# Reshaping a nanobody against TOM20

The target is the mitochondrial import receptor subunit TOM20 from Pezizomycotina, possibly just one domain of it: MERAVKEEAEAQGAMQREVIKKVVQQAKDEGFPTDLEDKESYFMSQVAQGEALTGEDPIEAALCFYKALKVYPQPKDLISIYDKTVPKEVLEILAEMVALDAGLKLGTFTGEGAPAESHGVE

The starting binder is a nanobody: QVQLVESGGGLVQAGGSLRLSCAASRRDIDLYAMAWFRQAPGKEREFVAKILPDGLFTTYGDSVKGRFTISRDNAEYLVYLQMDSLKPEDTAVYYCAAIRILRATNRAEEYDYWGQGTQVTVSS

Predicted complex (target, then binder):
Amino acid sequence: MERAVKEEAEAQGAMQREVIKKVVQQAKDEGFPTDLEDKESYFMSQVAQGEALTGEDPIEAALCFYKALKVYPQPKDLISIYDKTVPKEVLEILAEMVALDAGLKLGTFTGEGAPAESHGVE
Amino acid sequence: QVQLVESGGGLVQAGGSLRLSCAASRRDIDLYAMAWFRQAPGKEREFVAKILPDGLFTTYGDSVKGRFTISRDNAEYLVYLQMDSLKPEDTAVYYCAAIRILRATNRAEEYDYWGQGTQVTVSS
């Protein structure tokens, strides 16, 4: 009984990670706006949608917050805001999404080291 | 709770400029989108401008874009509205409003906190 519950939990976690990989890749394939005015509109739409989905669909909520991060001028500042305002369940999923995106090297949030490490010079 | 107090309104000739200020409570301002709305006599409250906590993402109503500039100083808990090239149709009571950043919107009915308003009168 305990082993069967643990195995089911591990299988659900593996399925969740596969869904996360798919939706992040789909978002990257769709692309993100580059003009400042389009970025503002996109940002507002994504955070509004993410807020509405919080408590309903944590993966879709996290995806919206991930998309908003991609266009926000200072991603680290936005992560600090998320940390104060977004439920932990959504934040944990968001951290997995950010980890799949090398262009979002946010250090402590993803657990990655500083990307500007010297190549043996330091 | 967030408390908001506007100042800087007054009488100005068309073509002139005014700067409105909104003093916010000292806590949690960096979690809020800040906005200006205005209401002319006999009209519904109209969205003027909105600014997110980073100070870079700004949104303007069509009637004021290019003439008004919103800015904020989070360290001093202040939000500003610089109004240039003023027209008689800009005459209204101007309100400062605040909403949590993740619920930010251009819709007045969604905002949680409001100032008392400051009168701007633009004469021809």

The site is mostly helical. Target residues F43, M44, V47, F65, I81 and Y82 offer a nonpolar surface, alongside charged E40, E51 and K84 and a loop carrying Y72 and P73. Numbering runs sequentially along each chain, with no antibody scheme. All structures and binding outcomes here are computed, not measured.

Each variant makes swaps in the incumbent, the best binder so far.

Variant 1. The swaps are K to Y at position 50, I to V at 101, L to F at 102 and A to Y at 104. On the target, K50 grazes M44, I101 meets F43 and I81, L102 meets V47, F65 and Y82, and A104 touches M44. Together they likely make a looser binder. No reliable pose emerges, and no single swap can be blamed.

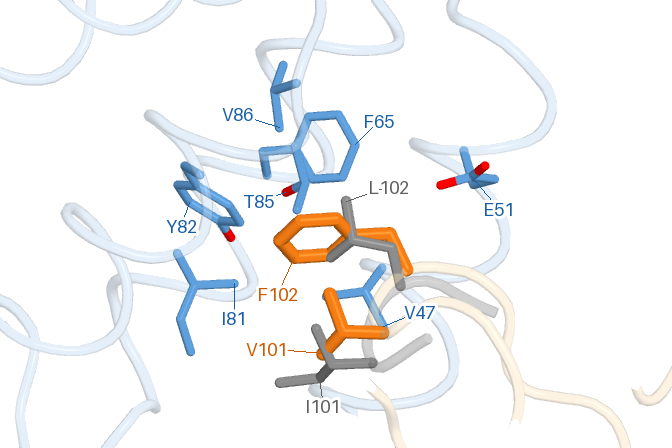
The swaps at 101 and 102 near target V47, F65, I81 and Y82, with old side chains gray, new ones orange and target residues blue. Each close-up shows one of several predicted models, with close polar atoms joined by dashes; the text goes by what most predictions agree on, which may be fewer bonds.

Variant 2. I to R at position 101 replaces the CDR3 side chain resting on target F43 and I81. The modelled complex seems far more loosely bound. Its arrangement is uncertain, but a charge probably sits badly between these greasy residues.

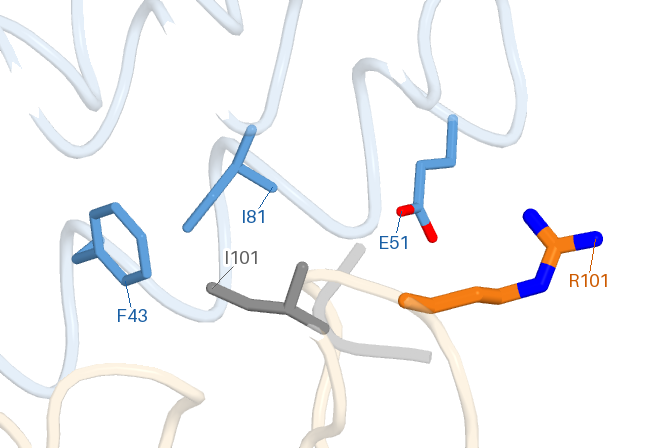
I to R at 101, with target F43, E51 and I81.

Variant 3. Next door, L to R at position 102 changes the contact with target V47, F65 and Y82. This binder is predicted to grip much worse. It has no dependable pose; burying arginine here plausibly costs more than nearby target E51 could repay.

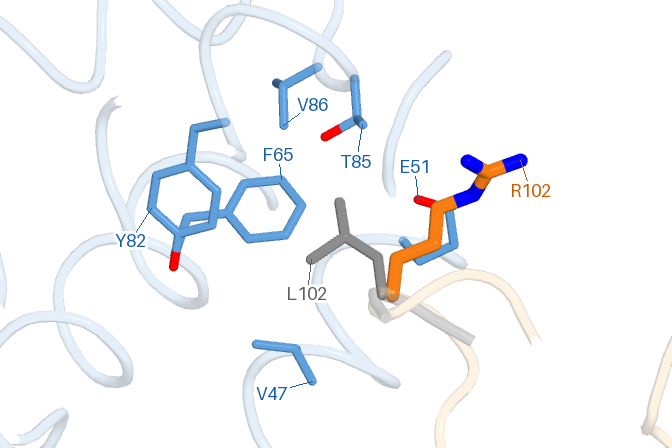
L to R at 102, overlaid on the earlier pose, with target V47, E51, F65 and Y82.

Variant 4. This combines D to L at position 30, L to E at 31, I to T at 101 and A to V at 104. D30 brushes target I81, L31 touches K84, I101 meets F43 and I81, and A104 touches M44. Predicted binding is much weaker, with no settled placement. Making 31 and 101 polar may sacrifice packing, though neither swap is isolated.

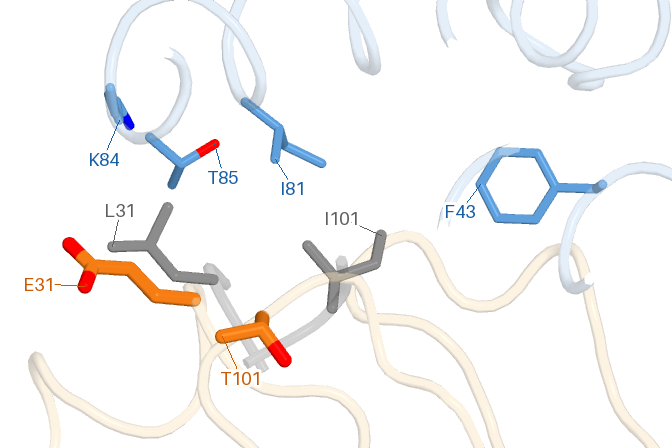
The swaps at 31 and 101, overlaid on the earlier pose, with target F43, I81 and K84.

Variant 5. T to S at position 105 trims a CDR3 residue that just skims target M44. It likely leaves the binder neither tighter nor looser, and the incumbent stays. Serine makes no lasting contact, suggesting the lost methyl group contributes little.

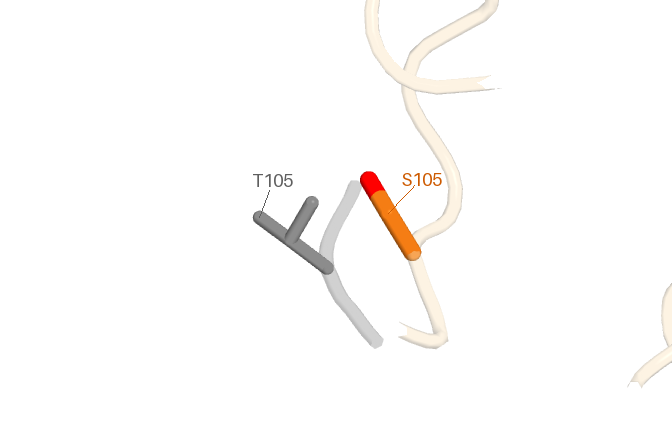
T to S at 105, with no target residue close enough to draw.

Variant 6. F to L at position 57 alters a CDR2 residue nestled among target L36, K39, E40, F43, Y72 and P73. The computed complex seems far looser and its geometry is unclear. Leucine is hydrophobic too, but probably cannot fill the space as a flat ring does.

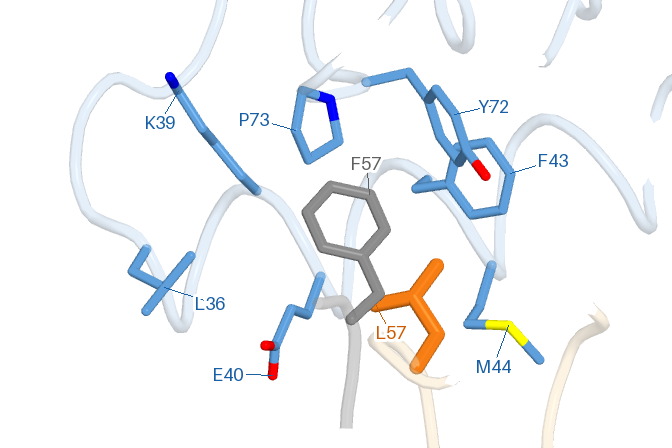
F to L at 57, with target L36, K39, E40, F43, Y72 and P73.

Variant 7. Here the swaps are D to N at position 30, L to W at 52, L to P at 102 and T to S at 105. D30 and T105 lightly touch target I81 and M44 respectively, L52 lies against F43 and M44, and L102 against V47, F65 and Y82. The expected grip is much worse, without a credible pose. Tryptophan could crowd the interface, or proline could distort CDR3.

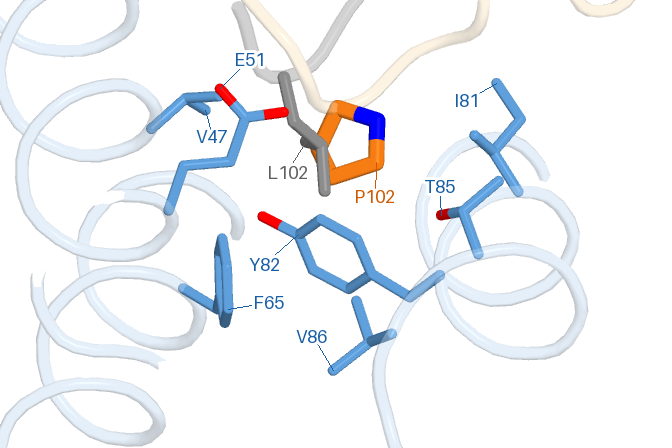
L to P at 102, with target V47, F65 and Y82.

Variant 8. L to S at position 56 changes the CDR2 residue leaning on target P73. The binder is predicted to bind much more weakly. No clear pose results, but small, polar serine presumably gives up useful cover over the proline ring.

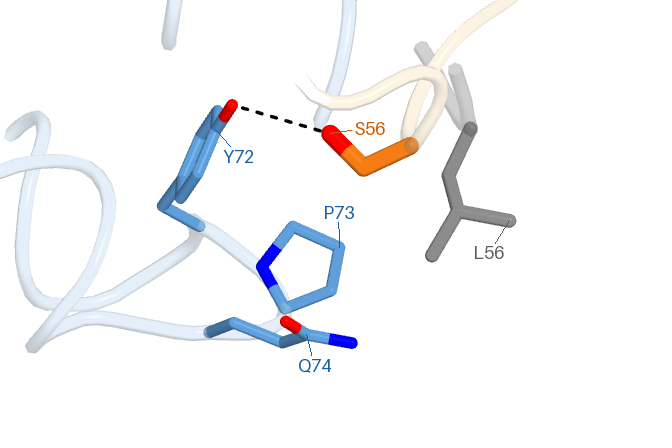
L to S at 56, with target Y72, P73 and Q74.

Variant 9. This one takes L to I at position 56, I to V at 101, L to P at 102 and R to N at 103. L56 touches target P73, I101 and L102 cover the surface around F43, V47, I81 and Y82, and R103 grazes E51. The set likely makes a far looser binder, with no trustworthy placement. Proline at 102 is again a suspect, and again has company.

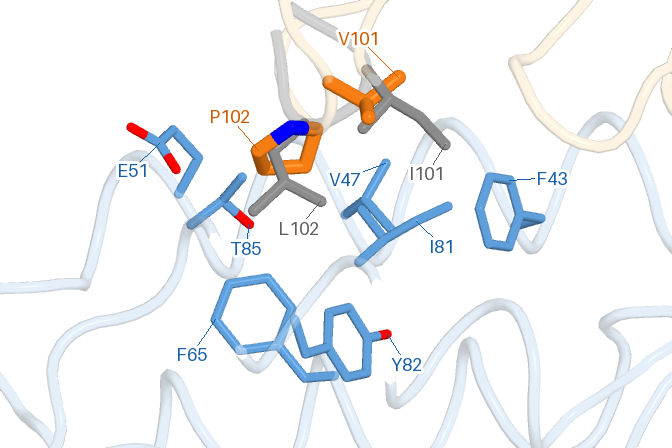
The swaps at 101 and 102, overlaid on the earlier pose, with target F43, V47, I81 and Y82.

Variant 10. L to E at position 102 brings an acid to the spot facing target V47, F65 and Y82. The modelled complex seems much more loosely bound and its pose is unresolved. With both charges faring badly, this spot appears to need nonpolar bulk.

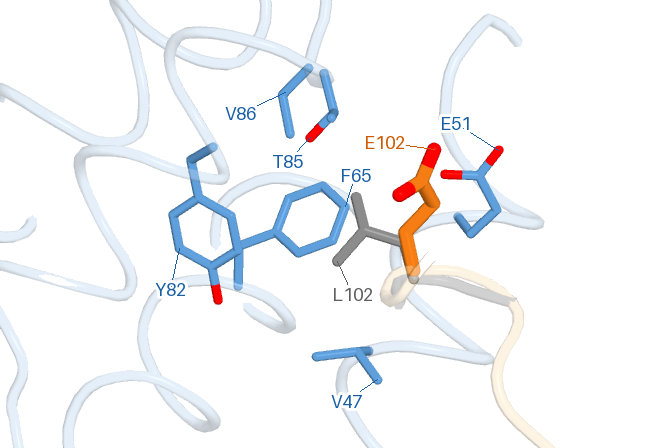
L to E at 102, overlaid on the earlier pose, with target V47, E51, F65 and Y82.

Variant 11. L to F at position 102, now alone, changes that same contact with target V47, F65 and Y82. This binder is predicted to grip better and becomes the incumbent. F102 keeps those partners and reaches target E51 and V86, so the larger ring probably fills the space more completely. Variant 1's setback therefore seems to involve its other swaps.

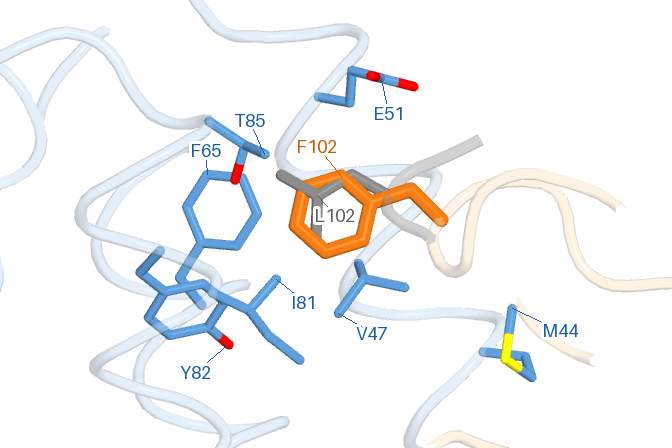
L to F at 102, with target V47, E51, F65 and Y82.

Variant 12. T to S at position 58 alters a CDR2 residue that has a backbone hydrogen bond with target E40. Binding is expected to be weaker. S58 only brushes E40. Binder F102 gains target T85, while binder L31, D54 and I101 lose target I81, P73 and F43 respectively. A small shift across the interface may explain the cost.

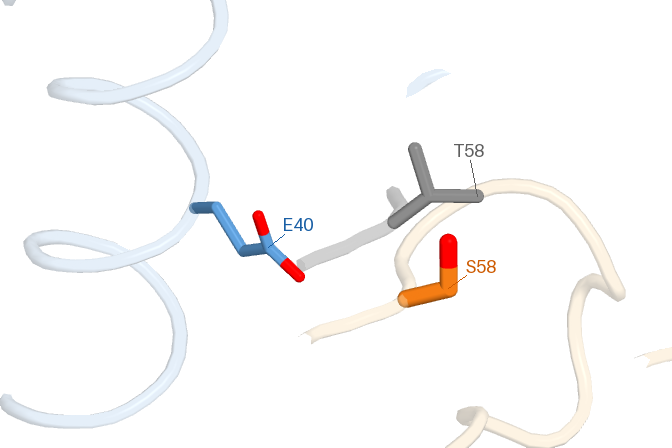
T to S at 58, with target E40.

Variant 13. F to R at position 57 replaces the ring surrounded by target L36, K39, E40, F43, Y72 and P73. It likely makes a much looser binder, and no convincing pose appears. Although target E40 offers an opposite charge, arginine, like leucine, probably cannot reproduce the ring's packing.

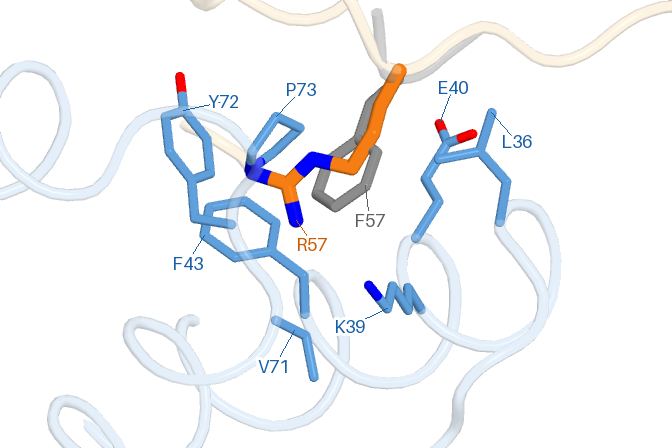
F to R at 57, overlaid on the earlier pose, with target L36, E40, F43 and Y72.

Variant 14. The swaps are G to P at position 55, L to V at 56, I to L at 101 and R to S at 107. G55 and R107 have no steady partners, L56 touches target P73, and I101 meets F43 and I81. The computed complex seems more tightly bound, and all four carry forward. V56 adds target L36, L101 keeps its partners, and P55 and S107 remain out of contact. Binder R100 gains a salt bridge to target E51, while T58 loses its hydrogen bond to target E40. The new contacts or a stiffer CDR2 could help, but the credit cannot be divided.

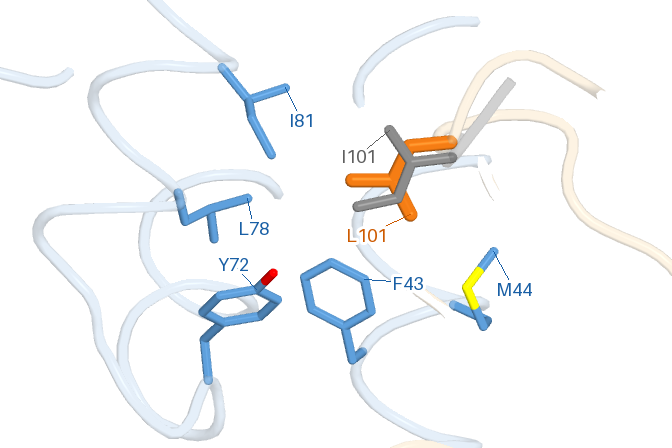
I to L at 101, with target F43, Y72, L78 and I81.

Variant 15. D to H at position 30 changes a CDR1 residue that now forms a salt bridge with target K84. The predicted grip is far worse. The pose is uncertain, but mostly neutral histidine would not be expected to preserve that charge pairing.

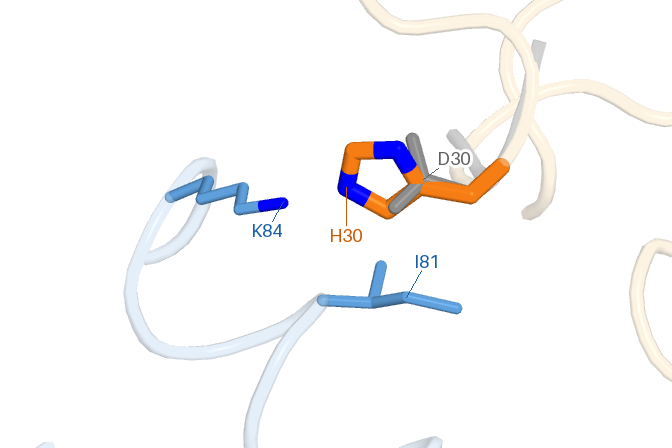
D to H at 30, overlaid on the earlier pose, with target I81 and K84.

Variant 16. D to T at position 54 alters a residue that lies against target Y72 and P73, with a backbone hydrogen bond to Y72. Modelled binding is much weaker, with no firm placement. Branched threonine may disturb the local shape of CDR2 that supports this bond.

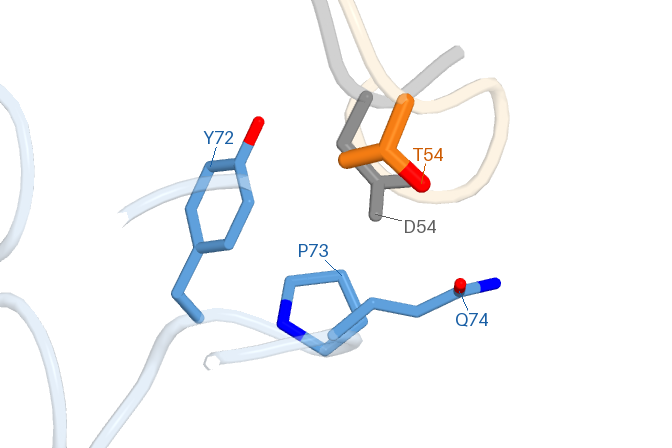
D to T at 54, with target Y72, P73 and Q74.

Variant 17. T to S at position 58 returns, in an incumbent where T58 only grazes target E40. The swap likely makes a tighter binder, and it carries forward. S58 still just grazes E40, binder L52 loses target M44, and binder D54 comes close to the like-charged target D77. These contacts do not explain the gain. Unlike in variant 12, however, there is no hydrogen bond at 58 to lose.

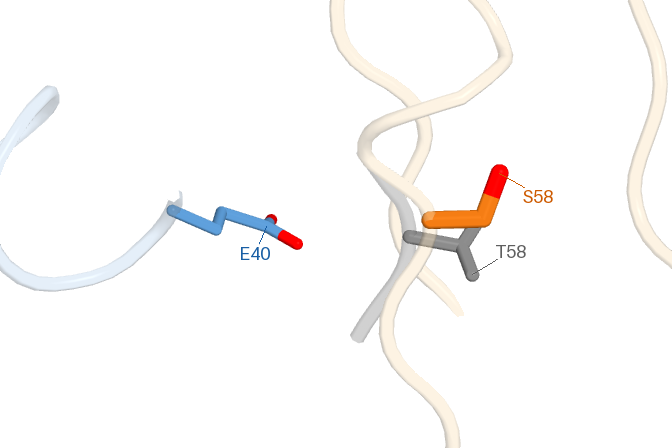
T to S at 58, beside target E40.

Variant 18. This combines D to P at position 30, P to I at 53, S to D at 58 and L to F at 101. D30 pairs with target K84, P53 touches I81, S58 brushes E40, and L101 meets F43 and I81. The modelled complex seems far looser and lacks a reliable pose. The lost salt bridge, an acid beside target E40 or crowding around I81 could each contribute.

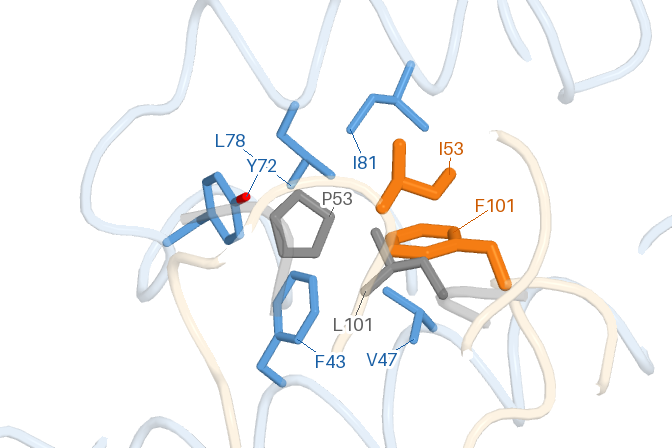
The swaps at 53 and 101, with target F43, Y72, L78 and I81.

The best design overall is variant 17, predicted to bind far better than the start and with a confidently modelled interface. It carries P55, V56, S58, L101, F102 and S107.

Its sequence is: QVQLVESGGGLVQAGGSLRLSCAASRRDIDLYAMAWFRQAPGKEREFVAKILPDPVFSTYGDSVKGRFTISRDNAEYLVYLQMDSLKPEDTAVYYCAAIRLFRATNSAEEYDYWGQGTQVTVSS

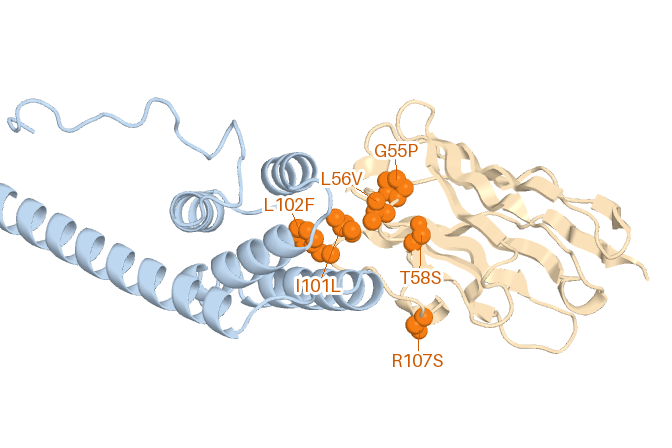
The final complex, target pale blue and binder pale orange, with side chains that differ from the start as orange spheres.

For this target, the predictions favor a hydrophobic core with aromatic rings at two binder positions: F57 between the target's F43 helix and Y72 loop, and F102 against target V47, F65 and Y82. They also favor aliphatic side chains at binder 101, over target F43 and I81, and at binder 56, against target P73.

Around that core, the predictions favor keeping binder D30 opposite target K84 and binder D54 at target Y72. The final model also pairs binder K50 and T59 with target E40, and binder R100 with target E51, though none is tested alone. The swaps to avoid are arginine at binder 57 or 101, either charge at 102, leucine at 57 and serine at 56. Whether the predictions favor serine or threonine at 58 depends on the rest of the binder, so a small swap can be worth retesting once its neighbors change.